The target is a DUF306 domain-containing protein from Rhodobacterales.

Target sequence: MCLSPLCLALSATLGACAGDETLSGHGAREGTWRLSELDGAAFEARATLGFPAPGRISGDGPCNAFNGTQGAPYPWFQAEMLLSTRRACPDLQAENAYFRALTEMTLAEVQDDILILSNTDGREMVFQREAADQP

Starting nanobody, numbered sequentially along the chain: EVQLVESGGGLVQAGGSLRLSCAASGFTVSDALMDWYRQAPGKQRVVVASIGDEGETSYSNSVKGRFTISRDNAKNTVYLQMNSLKPEDTAVYYCAALKDFFSASGILYWGQGTQVTVSS

Co-folded model of the target and the binder:
Amino acid sequence: MCLSPLCLALSATLGACAGDETLSGHGAREGTWRLSELDGAAFEARATLGFPAPGRISGDGPCNAFNGTQGAPYPWFQAEMLLSTRRACPDLQAENAYFRALTEMTLAEVQDDILILSNTDGREMVFQREAADQP
Amino acid sequence: EVQLVESGGGLVQAGGSLRLSCAASGFTVSDALMDWYRQAPGKQRVVVASIGDEGETSYSNSVKGRFTISRDNAKNTVYLQMNSLKPEDTAVYYCAALKDFFSASGILYWGQGTQVTVSS
Repeated sequence: MCLSPLCLALSATLGACAGDETLSGHGAREGTWRLSELDGAAFEARATLGFPAPGRISGDGPCNAFNGTQGAPYPWFQAEMLLSTRRACPDLQAENAYFRALTEMTLAEVQDDILILSNTDGREMVFQREAADQP
Repeated sequence: EVQLVESGGGLVQAGGSLRLSCAASGFTVSDALMDWYRQAPGKQRVVVASIGDEGETSYSNSVKGRFTISRDNAKNTVYLQMNSLKPEDTAVYYCAALKDFFSASGILYWGQGTQVTVSS
């Protein structure tokens, strides 16, 4: 599409054809992703991930909301610059495990409603896209 | 209408400094996560500095210690002070505002960009 003569003429600013190369531009942008498994084990507390903008990630840990960056081009992944609220709650150990795992992942794969983050050390996070807000 | 207008770019020698400004209208900068992105030739845009609604700042590793993001709420303006500039800092710098930034459906606004060129 972007290589067509018409596309090139309409996209005089070449930035339009090179827009979002990150995970958010490759199927992850829609909806909220809920962590279902961490390293093959069910993750009981609620932890979520979203992609509100190119190069950005957001969501809820078990205790705190967070925002960070993810600027690596797909299929690479690199969560950095995490900001979070500062609430204590009973699930803080699960939250620390979630945030730590998130910063350790280097690869991403998205297919339909499944998002998998992984790294070369055998770590893996499996997310499922949440259904639209329930009434 | 949301607008972000960057200024302060230019040509500078390596080791020099520049201060970029981003004047915002149509919203209050302290209600948003304000970012500076940059896009080097042939590369995609990346975030280099951010300031949150409570004033908390963060930086990419490539600029940490050299760049400082700040905000003047009275002028509804965000700044990027860039010190110890290197040729690899050459890029178009964009101001961006992310409203509702803890939500998966946050809204992103862009400025037009300002060119920074660092000569060796």

None of these binders has been made or assayed; all structures and binding effects are computed predictions.

## Variant 1: Leu33Asp/Tyr59Lys

Following Leu33Asp/Tyr59Lys, the complex shows impaired predicted binding relative to the starting design, which is retained. Charges replace a hydrophobic CDR1 residue and an aromatic CDR2 residue. Neither design is placed reliably on the target, so contacts cannot explain the decline.

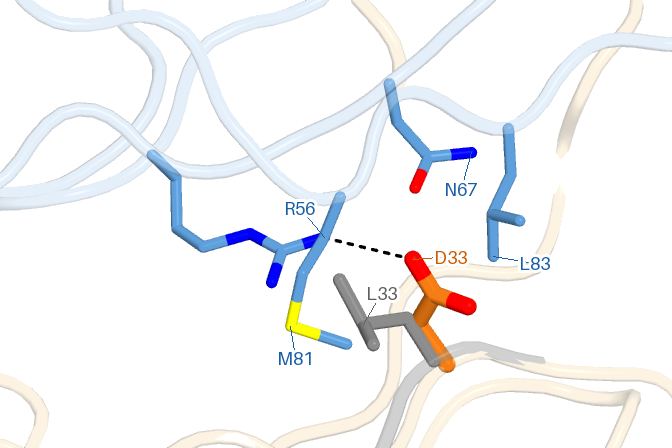
Leu33Asp, with the old side chain in gray, the new one in orange, and target Arg56, Asn67, Met81 and Leu83 in blue. Here and below, any dashes link polar atoms that lie close in one sampled model; the text goes by what most predictions agree on, which may be fewer bonds.

## Variant 2: Leu98Tyr/Phe102Ser/Ser103Asn

Carrying Leu98Tyr/Phe102Ser/Ser103Asn, the binder is predicted to bind worse than the starting design. CDR3 becomes more polar, but no dependable binding geometry emerges, and the edits are dropped.

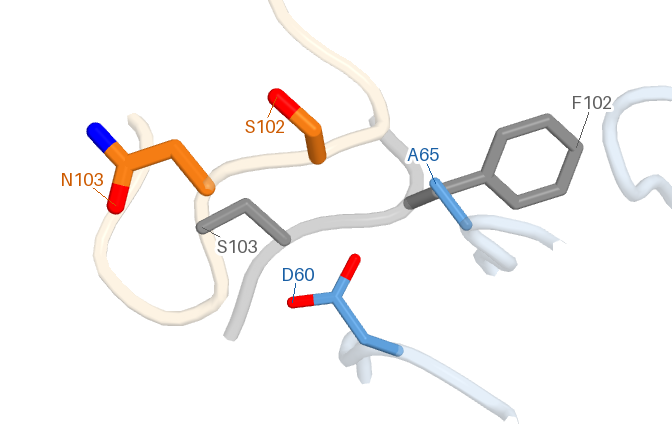
Phe102Ser/Ser103Asn with target Asp60 and Ala65.

## Variant 3: Leu33Phe/Asp35Leu/Phe101Leu

Judged against the starting design, the Leu33Phe/Asp35Leu/Phe101Leu variant's modelled hold on the target is looser. CDR1 gains a ring and loses a negative charge, while CDR3 loses a ring. Placement remains uncertain, and the starting design stays.

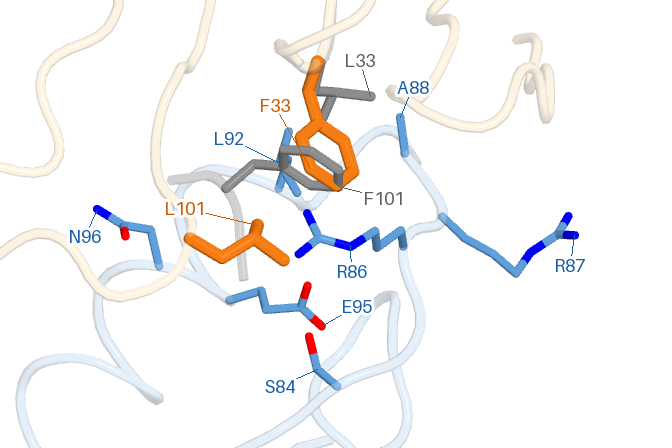
Leu33Phe/Phe101Leu with target residues including Ser84, Arg86, Arg87 and Leu92.

## Variant 4: Tyr59Asp/Leu108Tyr

By prediction, Tyr59Asp/Leu108Tyr leaves the nanobody binding less tightly than the starting design. The edits put an acid in CDR2 and an aromatic ring in CDR3, without yielding a trustworthy interface to interpret. Neither is kept.

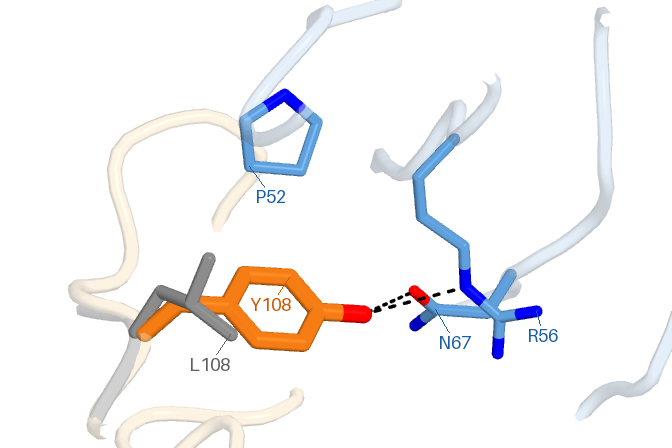
Leu108Tyr with target Pro52, Arg56 and Asn67.

## Variant 5: Tyr59Phe/Phe101Leu/Phe102Tyr

Benchmarked against the starting design, Tyr59Phe/Phe101Leu/Phe102Tyr ranks about equally for predicted binding. These fairly conservative CDR2 and CDR3 edits leave the binding mode unresolved, and the starting design stands.

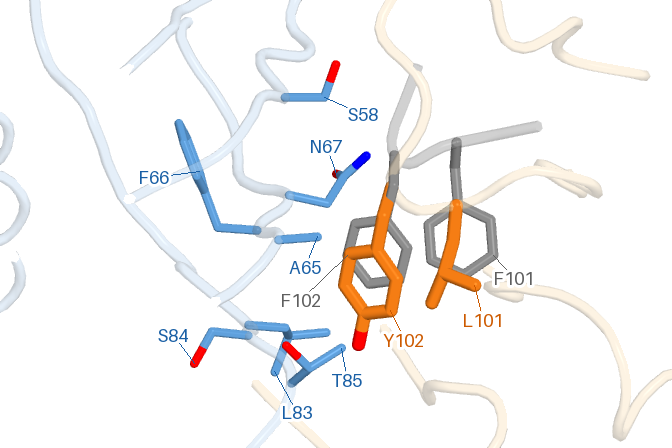
Phe101Leu/Phe102Tyr with target residues including Ala65, Phe66, Asn67 and Thr85.

## Variant 6: Phe102Leu/Gly106Glu

Computed affinity following Phe102Leu/Gly106Glu, with the starting design as reference, decreases. CDR3 loses a ring and trades a flexible glycine for an acid. The structures are too uncertain to suggest a cause, and both edits are discarded.

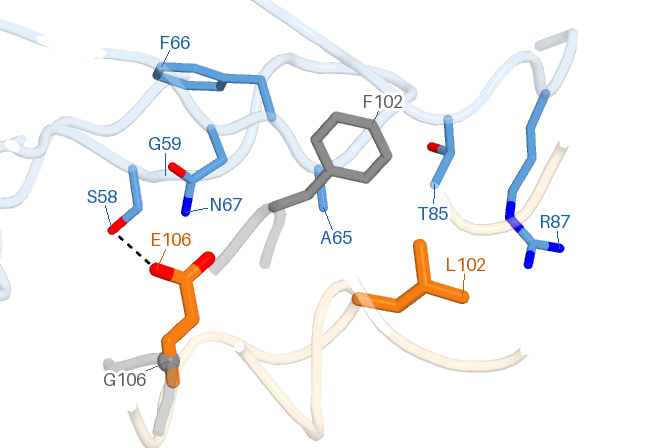
Phe102Leu/Gly106Glu with target residues including Ser58, Ala65, Asn67 and Arg87.

## Variant 7: Leu33Asn/Tyr59Phe/Phe102Ser

Following Leu33Asn/Tyr59Phe/Phe102Ser, the complex shows weaker predicted binding, so the starting design remains the best design so far. Two hydrophobic side chains in CDR1 and CDR3 become polar, and CDR2 loses a hydroxyl. Again, no reliable contacts can be assigned.

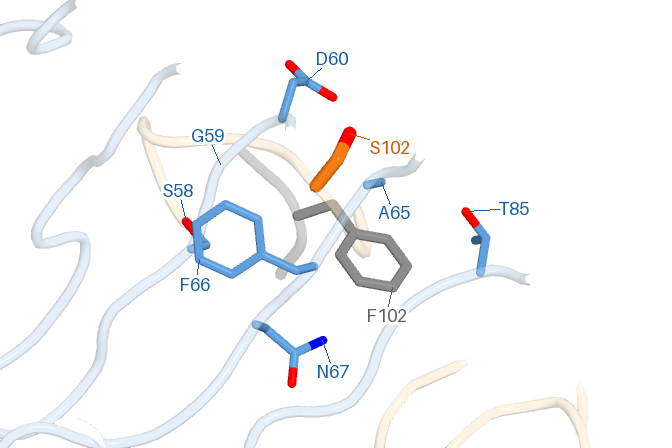
Phe102Ser with target residues including Ala65, Phe66, Asn67 and Thr85.

## Variant 8: Ser103Asn/Ala104Met

Carrying Ser103Asn/Ala104Met, the binder is expected to bind worse than the starting design. Enlarging these adjacent CDR3 residues does not settle its position on the target, and the edits are set aside.

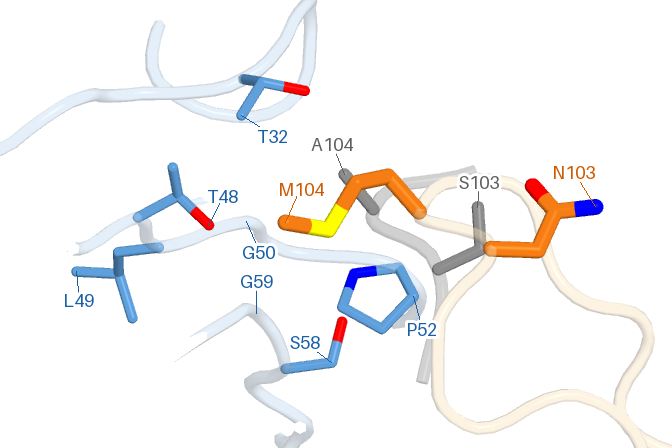
Ser103Asn/Ala104Met with target residues including Thr32, Gly50, Pro52 and Ser58.

## Variant 9: Ser58Asn/Ser103Tyr

Judged against the starting design, the Ser58Asn/Ser103Tyr variant's predicted hold is looser. Serines in CDR2 and CDR3 give way to larger side chains, with the binder's orientation still undetermined. Neither edit is carried forward.

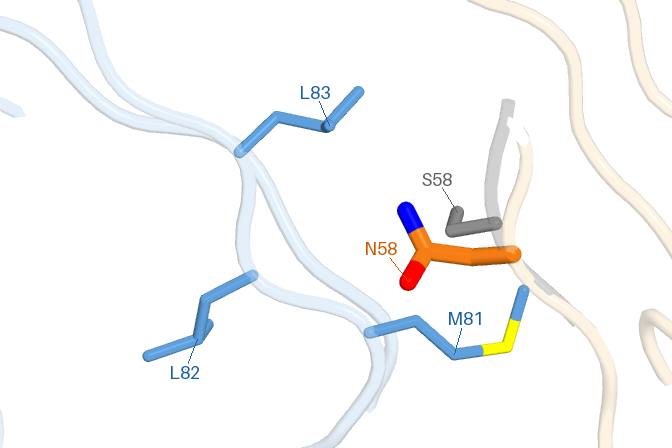
Ser58Asn with target Met81, Leu82 and Leu83.

## Variant 10: Glu56Gln/Ser58Ala

As modelled, Glu56Gln/Ser58Ala leaves the nanobody binding more tightly than the starting design, and this becomes the best design so far. A defined interface now appears. In CDR2, binder Gln56 rests against target Leu83, and binder Ala58 against target Met81 and Leu83. Removing a charge and a hydroxyl plausibly suits this hydrophobic patch, although the two contributions cannot be separated.

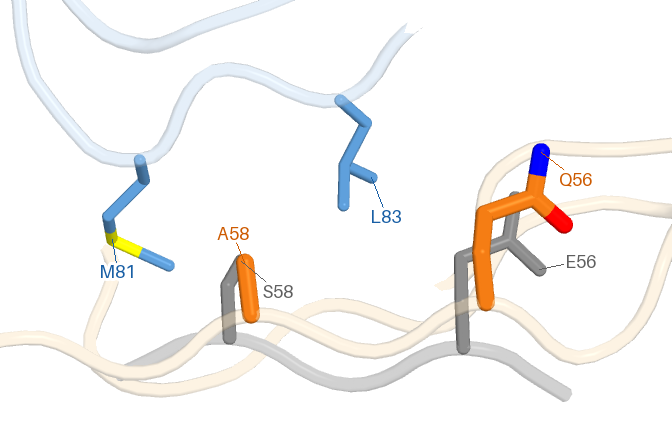
Glu56Gln/Ser58Ala with target Met81 and Leu83.

## Variant 11: Ser50Trp/Phe102Met/Gly106Leu

Benchmarked against variant 10, Ser50Trp/Phe102Met/Gly106Leu ranks far lower for predicted binding and is dropped. Beforehand, binder Ser50 in CDR2 hydrogen-bonds to target Arg56. In CDR3, Phe102 lies against target Ala65, Phe66, Asn67 and Thr85, while binder Gly106 grazes target Pro52. Afterwards, the binder has no reliable placement. Added bulk at positions 50 and 106 may obstruct the fit, but no single edit can be blamed.

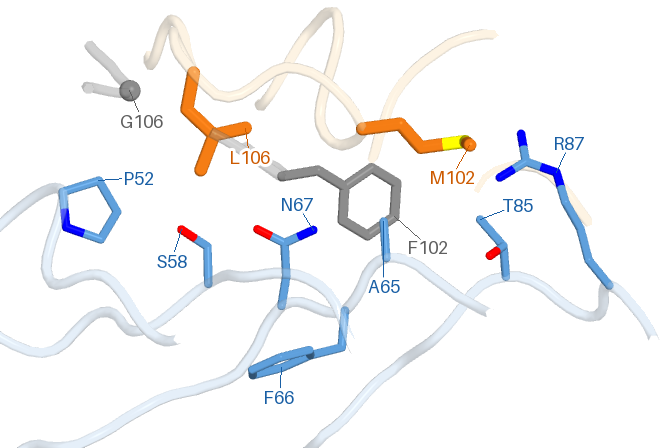
Phe102Met/Gly106Leu with target residues including Pro52, Ala65, Asn67 and Thr85.

## Variant 12: Phe102Ser/Ala104His

Predicted affinity following Phe102Ser/Ala104His, with variant 10 as reference, increases greatly, and both CDR3 edits are kept. Binder Ala104 only skims the surface around target Pro52 and Ser58. His104 instead packs against target Gly59 and Asp60, hydrogen-bonding to the Gly59 backbone and to Asp60. Binder Ser102 gives up the phenylalanine's packing, retaining faint contact with target Ala65 and Thr85.

Elsewhere, binder Glu54 gains packing with target Thr85 and a hydrogen bond to the target Arg86 backbone, and binder Phe101 reaches target Leu83. Histidine may anchor the loop while serine gives it room to settle. Phe102Ser also appears in the poorer variants 2 and 7, so any benefit from it may depend on context.

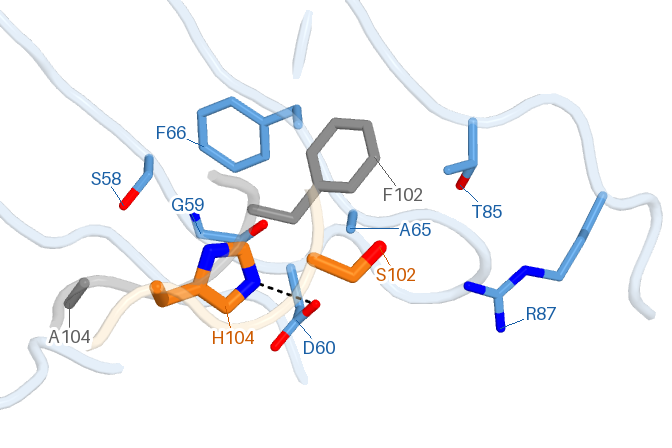
Phe102Ser/Ala104His with target residues including Gly59, Asp60, Ala65 and Thr85.

## Variant 13: Gly52Thr/His104Pro

Following Gly52Thr/His104Pro, the complex shows severely impaired predicted binding relative to variant 12, which is retained. Binder Thr52 in CDR2 makes fuller contact with target Leu83 than glycine does. Binder Pro104, however, lacks the histidine's hydrogen bonds and only brushes target Gly31, Thr32, Pro52 and Ser58.

The binder shifts, and its Ser50 gains a hydrogen bond to target Arg56. Its Glu54 loses the packing with target Thr85 and the bond to the Arg86 backbone, and its Gln56 loses a bond to the target Ser84 backbone. Proline's inability to donate a hydrogen bond may contribute, as may the added bulk at binder position 52.

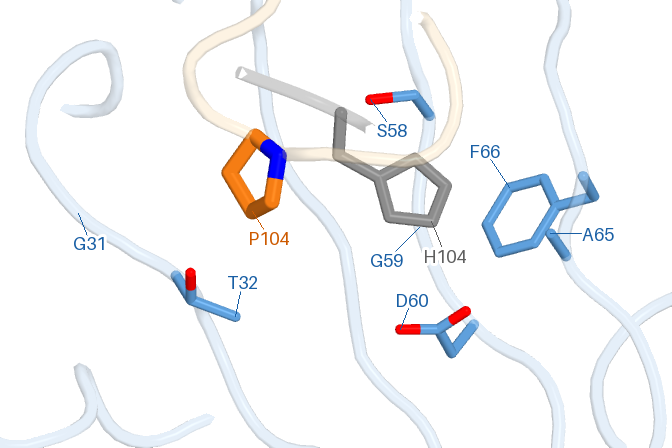
His104Pro with target residues including Gly31, Thr32, Gly59 and Asp60.

## Variant 14: Thr57Leu/Phe101Thr

Carrying Thr57Leu/Phe101Thr, the binder is predicted to bind far worse than variant 12, and the edits are discarded. CDR2 position 57 has marginal contact with target Leu83 either way. In CDR3, Phe101 spans target Asn67, Leu83, Ser84 and Thr85, and its backbone hydrogen-bonds to that asparagine, whereas Thr101 scarcely reaches target Ser58 and Asn67.

The binder moves, and its Glu54, Gln56 and His104 lose hydrogen bonds to the target backbone. Loss of the broad aromatic surface is the likelier cause, though this variant does not isolate it.

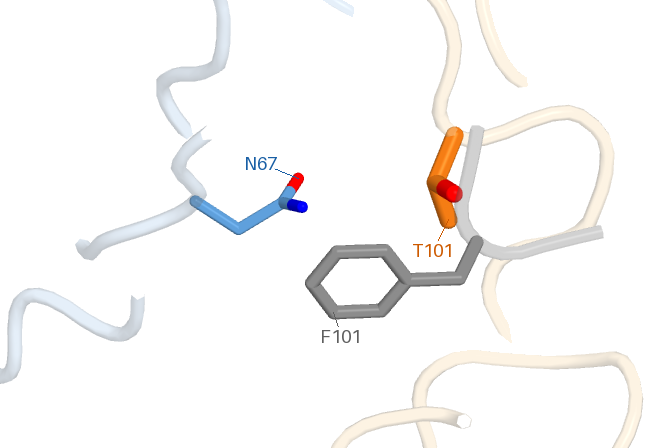
Phe101Thr with target Asn67.

## Variant 15: Ser102Tyr/Leu108Phe

Judged against variant 12, the Ser102Tyr/Leu108Phe variant's computed hold is much looser, and neither edit is kept. Both larger CDR3 residues nevertheless gain contacts. Binder Tyr102 replaces the serine's light touch with packing against target Ala65, Thr85 and Arg87, plus a hydrogen bond to that arginine. Binder Phe108 lies against target Arg56, whereas the leucine only grazes target Ala53.

Meanwhile, binder Phe101 loses its backbone bond to target Asn67, and binder His104 its packing with target Asp60. The new contacts appear to come at the expense of more valuable ones.

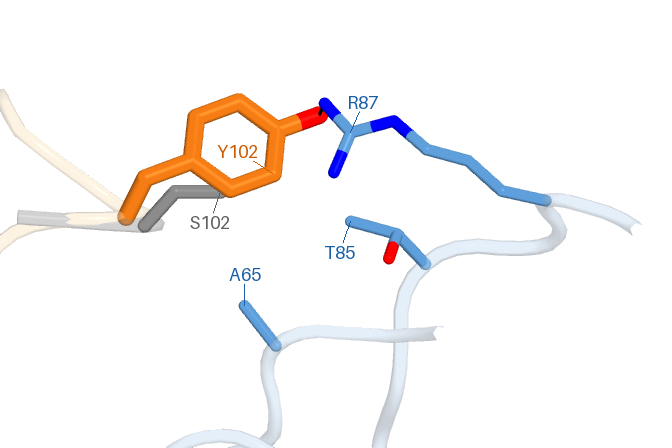
Ser102Tyr with target Ala65, Thr85 and Arg87.

## Variant 16: Lys99Pro/Ser105Lys/Ile107Pro

By prediction, Lys99Pro/Ser105Lys/Ile107Pro leaves the nanobody binding more tightly than variant 12, making this the best design so far. None of the replaced CDR3 residues contacts the target consistently. Nor does binder Pro99, and Lys105 and Pro107 merely brush target Pro52, so direct contacts explain little. Binder Phe101, however, adds packing with target Ala65 and Phe66. Prolines restrict the backbone and may favor the bound loop shape, although a contribution from Lys105 cannot be excluded.

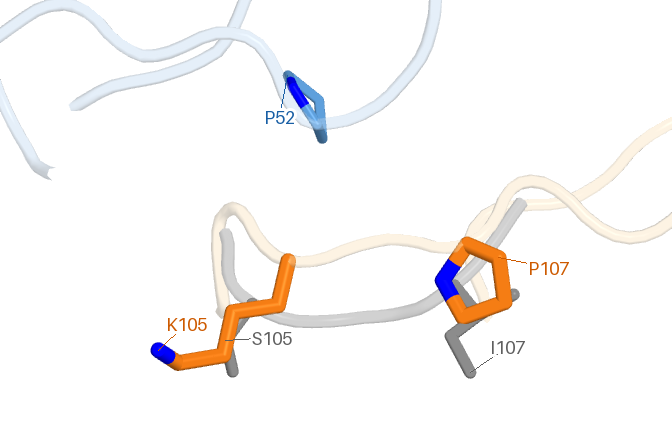
Ser105Lys/Ile107Pro with target Pro52.

## Variant 17: Ser50Asn/Ile51Val

Benchmarked against variant 16, Ser50Asn/Ile51Val ranks lower for predicted binding and is dropped. In CDR2, Ser50 lightly contacts target Arg56, Met81 and Leu83, whereas Asn50 hydrogen-bonds to the target Met81 backbone and packs against Leu83. Binder position 51 remains peripheral.

The salt bridge between binder Asp35 and target Arg56 disappears, as does the packing of binder Ala58 with target Leu83 and of binder Phe101 with target Ala65. These losses plausibly outweigh the local gain.

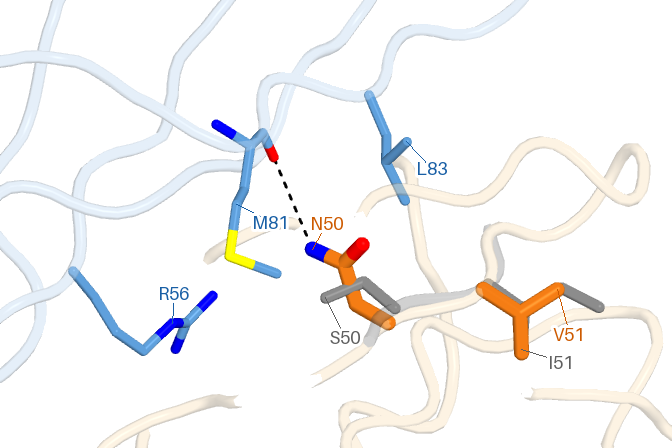
Ser50Asn/Ile51Val with target Arg56, Met81 and Leu83.

## Variant 18: Ser50Asp/His104Val

Modelled affinity following Ser50Asp/His104Val, with variant 16 as reference, decreases, and the edits are not kept. Binder Asp50 forms a salt bridge with target Arg56, which the serine only grazes. Binder Val104 rests against target Gly50, giving up the histidine's packing and its hydrogen bonds to target Ser58, Gly59 and Asp60.

Binder Ser102 gains packing with target Ala65, and the binder Ser103 backbone bonds to target Ser58, but binder Phe101 loses packing with target Ser84 and Thr85. The gains seem insufficient to replace a polar network that valine cannot form.

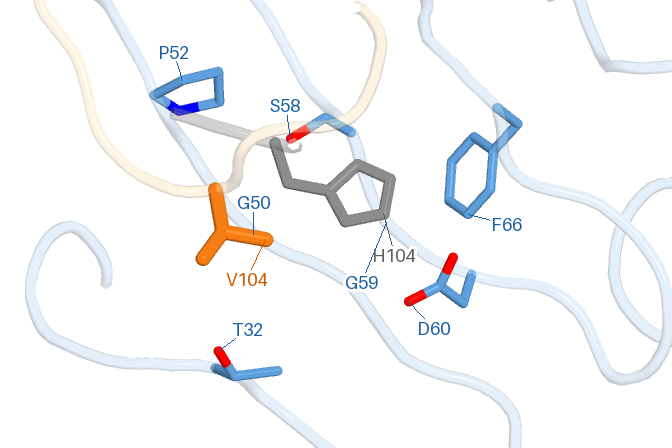
His104Val with target residues including Gly50, Ser58, Gly59 and Asp60.

## Final design and target preferences

Variant 16 is the best overall, carrying Glu56Gln/Ser58Ala/Lys99Pro/Phe102Ser/Ala104His/Ser105Lys/Ile107Pro. Its predicted binding is far better than that of the starting design, and its interface is modelled with confidence.

Final sequence: EVQLVESGGGLVQAGGSLRLSCAASGFTVSDALMDWYRQAPGKQRVVVASIGDEGQTAYSNSVKGRFTISRDNAKNTVYLQMNSLKPEDTAVYYCAALPDFSSHKGPLYWGQGTQVTVSS

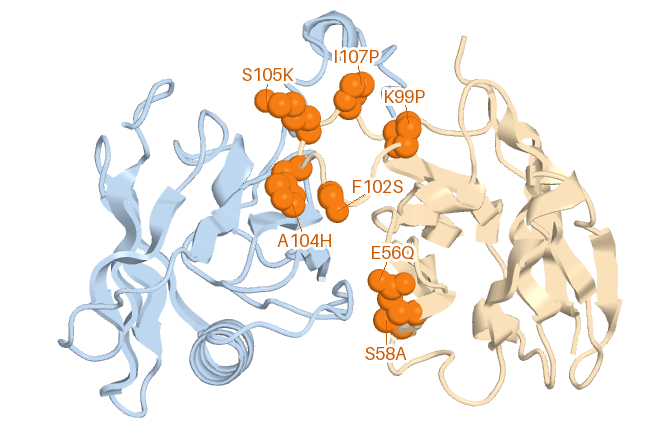
The final complex, with the target in pale blue, the binder in pale orange, and side chains that differ from the start as orange spheres.

The predictions favor a binder whose CDR3 presents a broad aromatic side chain at 101 and a hydrogen-bonding ring at 104. Phe101 covers target Ala65 to Asn67 and Leu83 to Thr85, while His104 engages target Ser58, Gly59 and Asp60. In CDR2, they favor neutral Gln56 and small Ala58 over the hydrophobic patch of target Met81 and Leu83. Binder Asp35 and Glu54 supply acidic partners for target Arg56 and Arg86, respectively. Hydrophobic binder residues complete the interface: Leu33 meets target Asn67, framework Val47 meets target Thr69 and Met81, and Leu98 and Leu108 meet target Pro52 and Ala53, respectively.

Around these contacts, the predictions favor small serines at binder positions 50 and 102, and a CDR3 containing Pro99, Lys105 and Pro107. They disfavor replacing Phe101 or His104, and adding bulk at 50, 102 or 108, even where it creates new contacts. Every variant combines edits, so these preferences for individual positions remain inferences.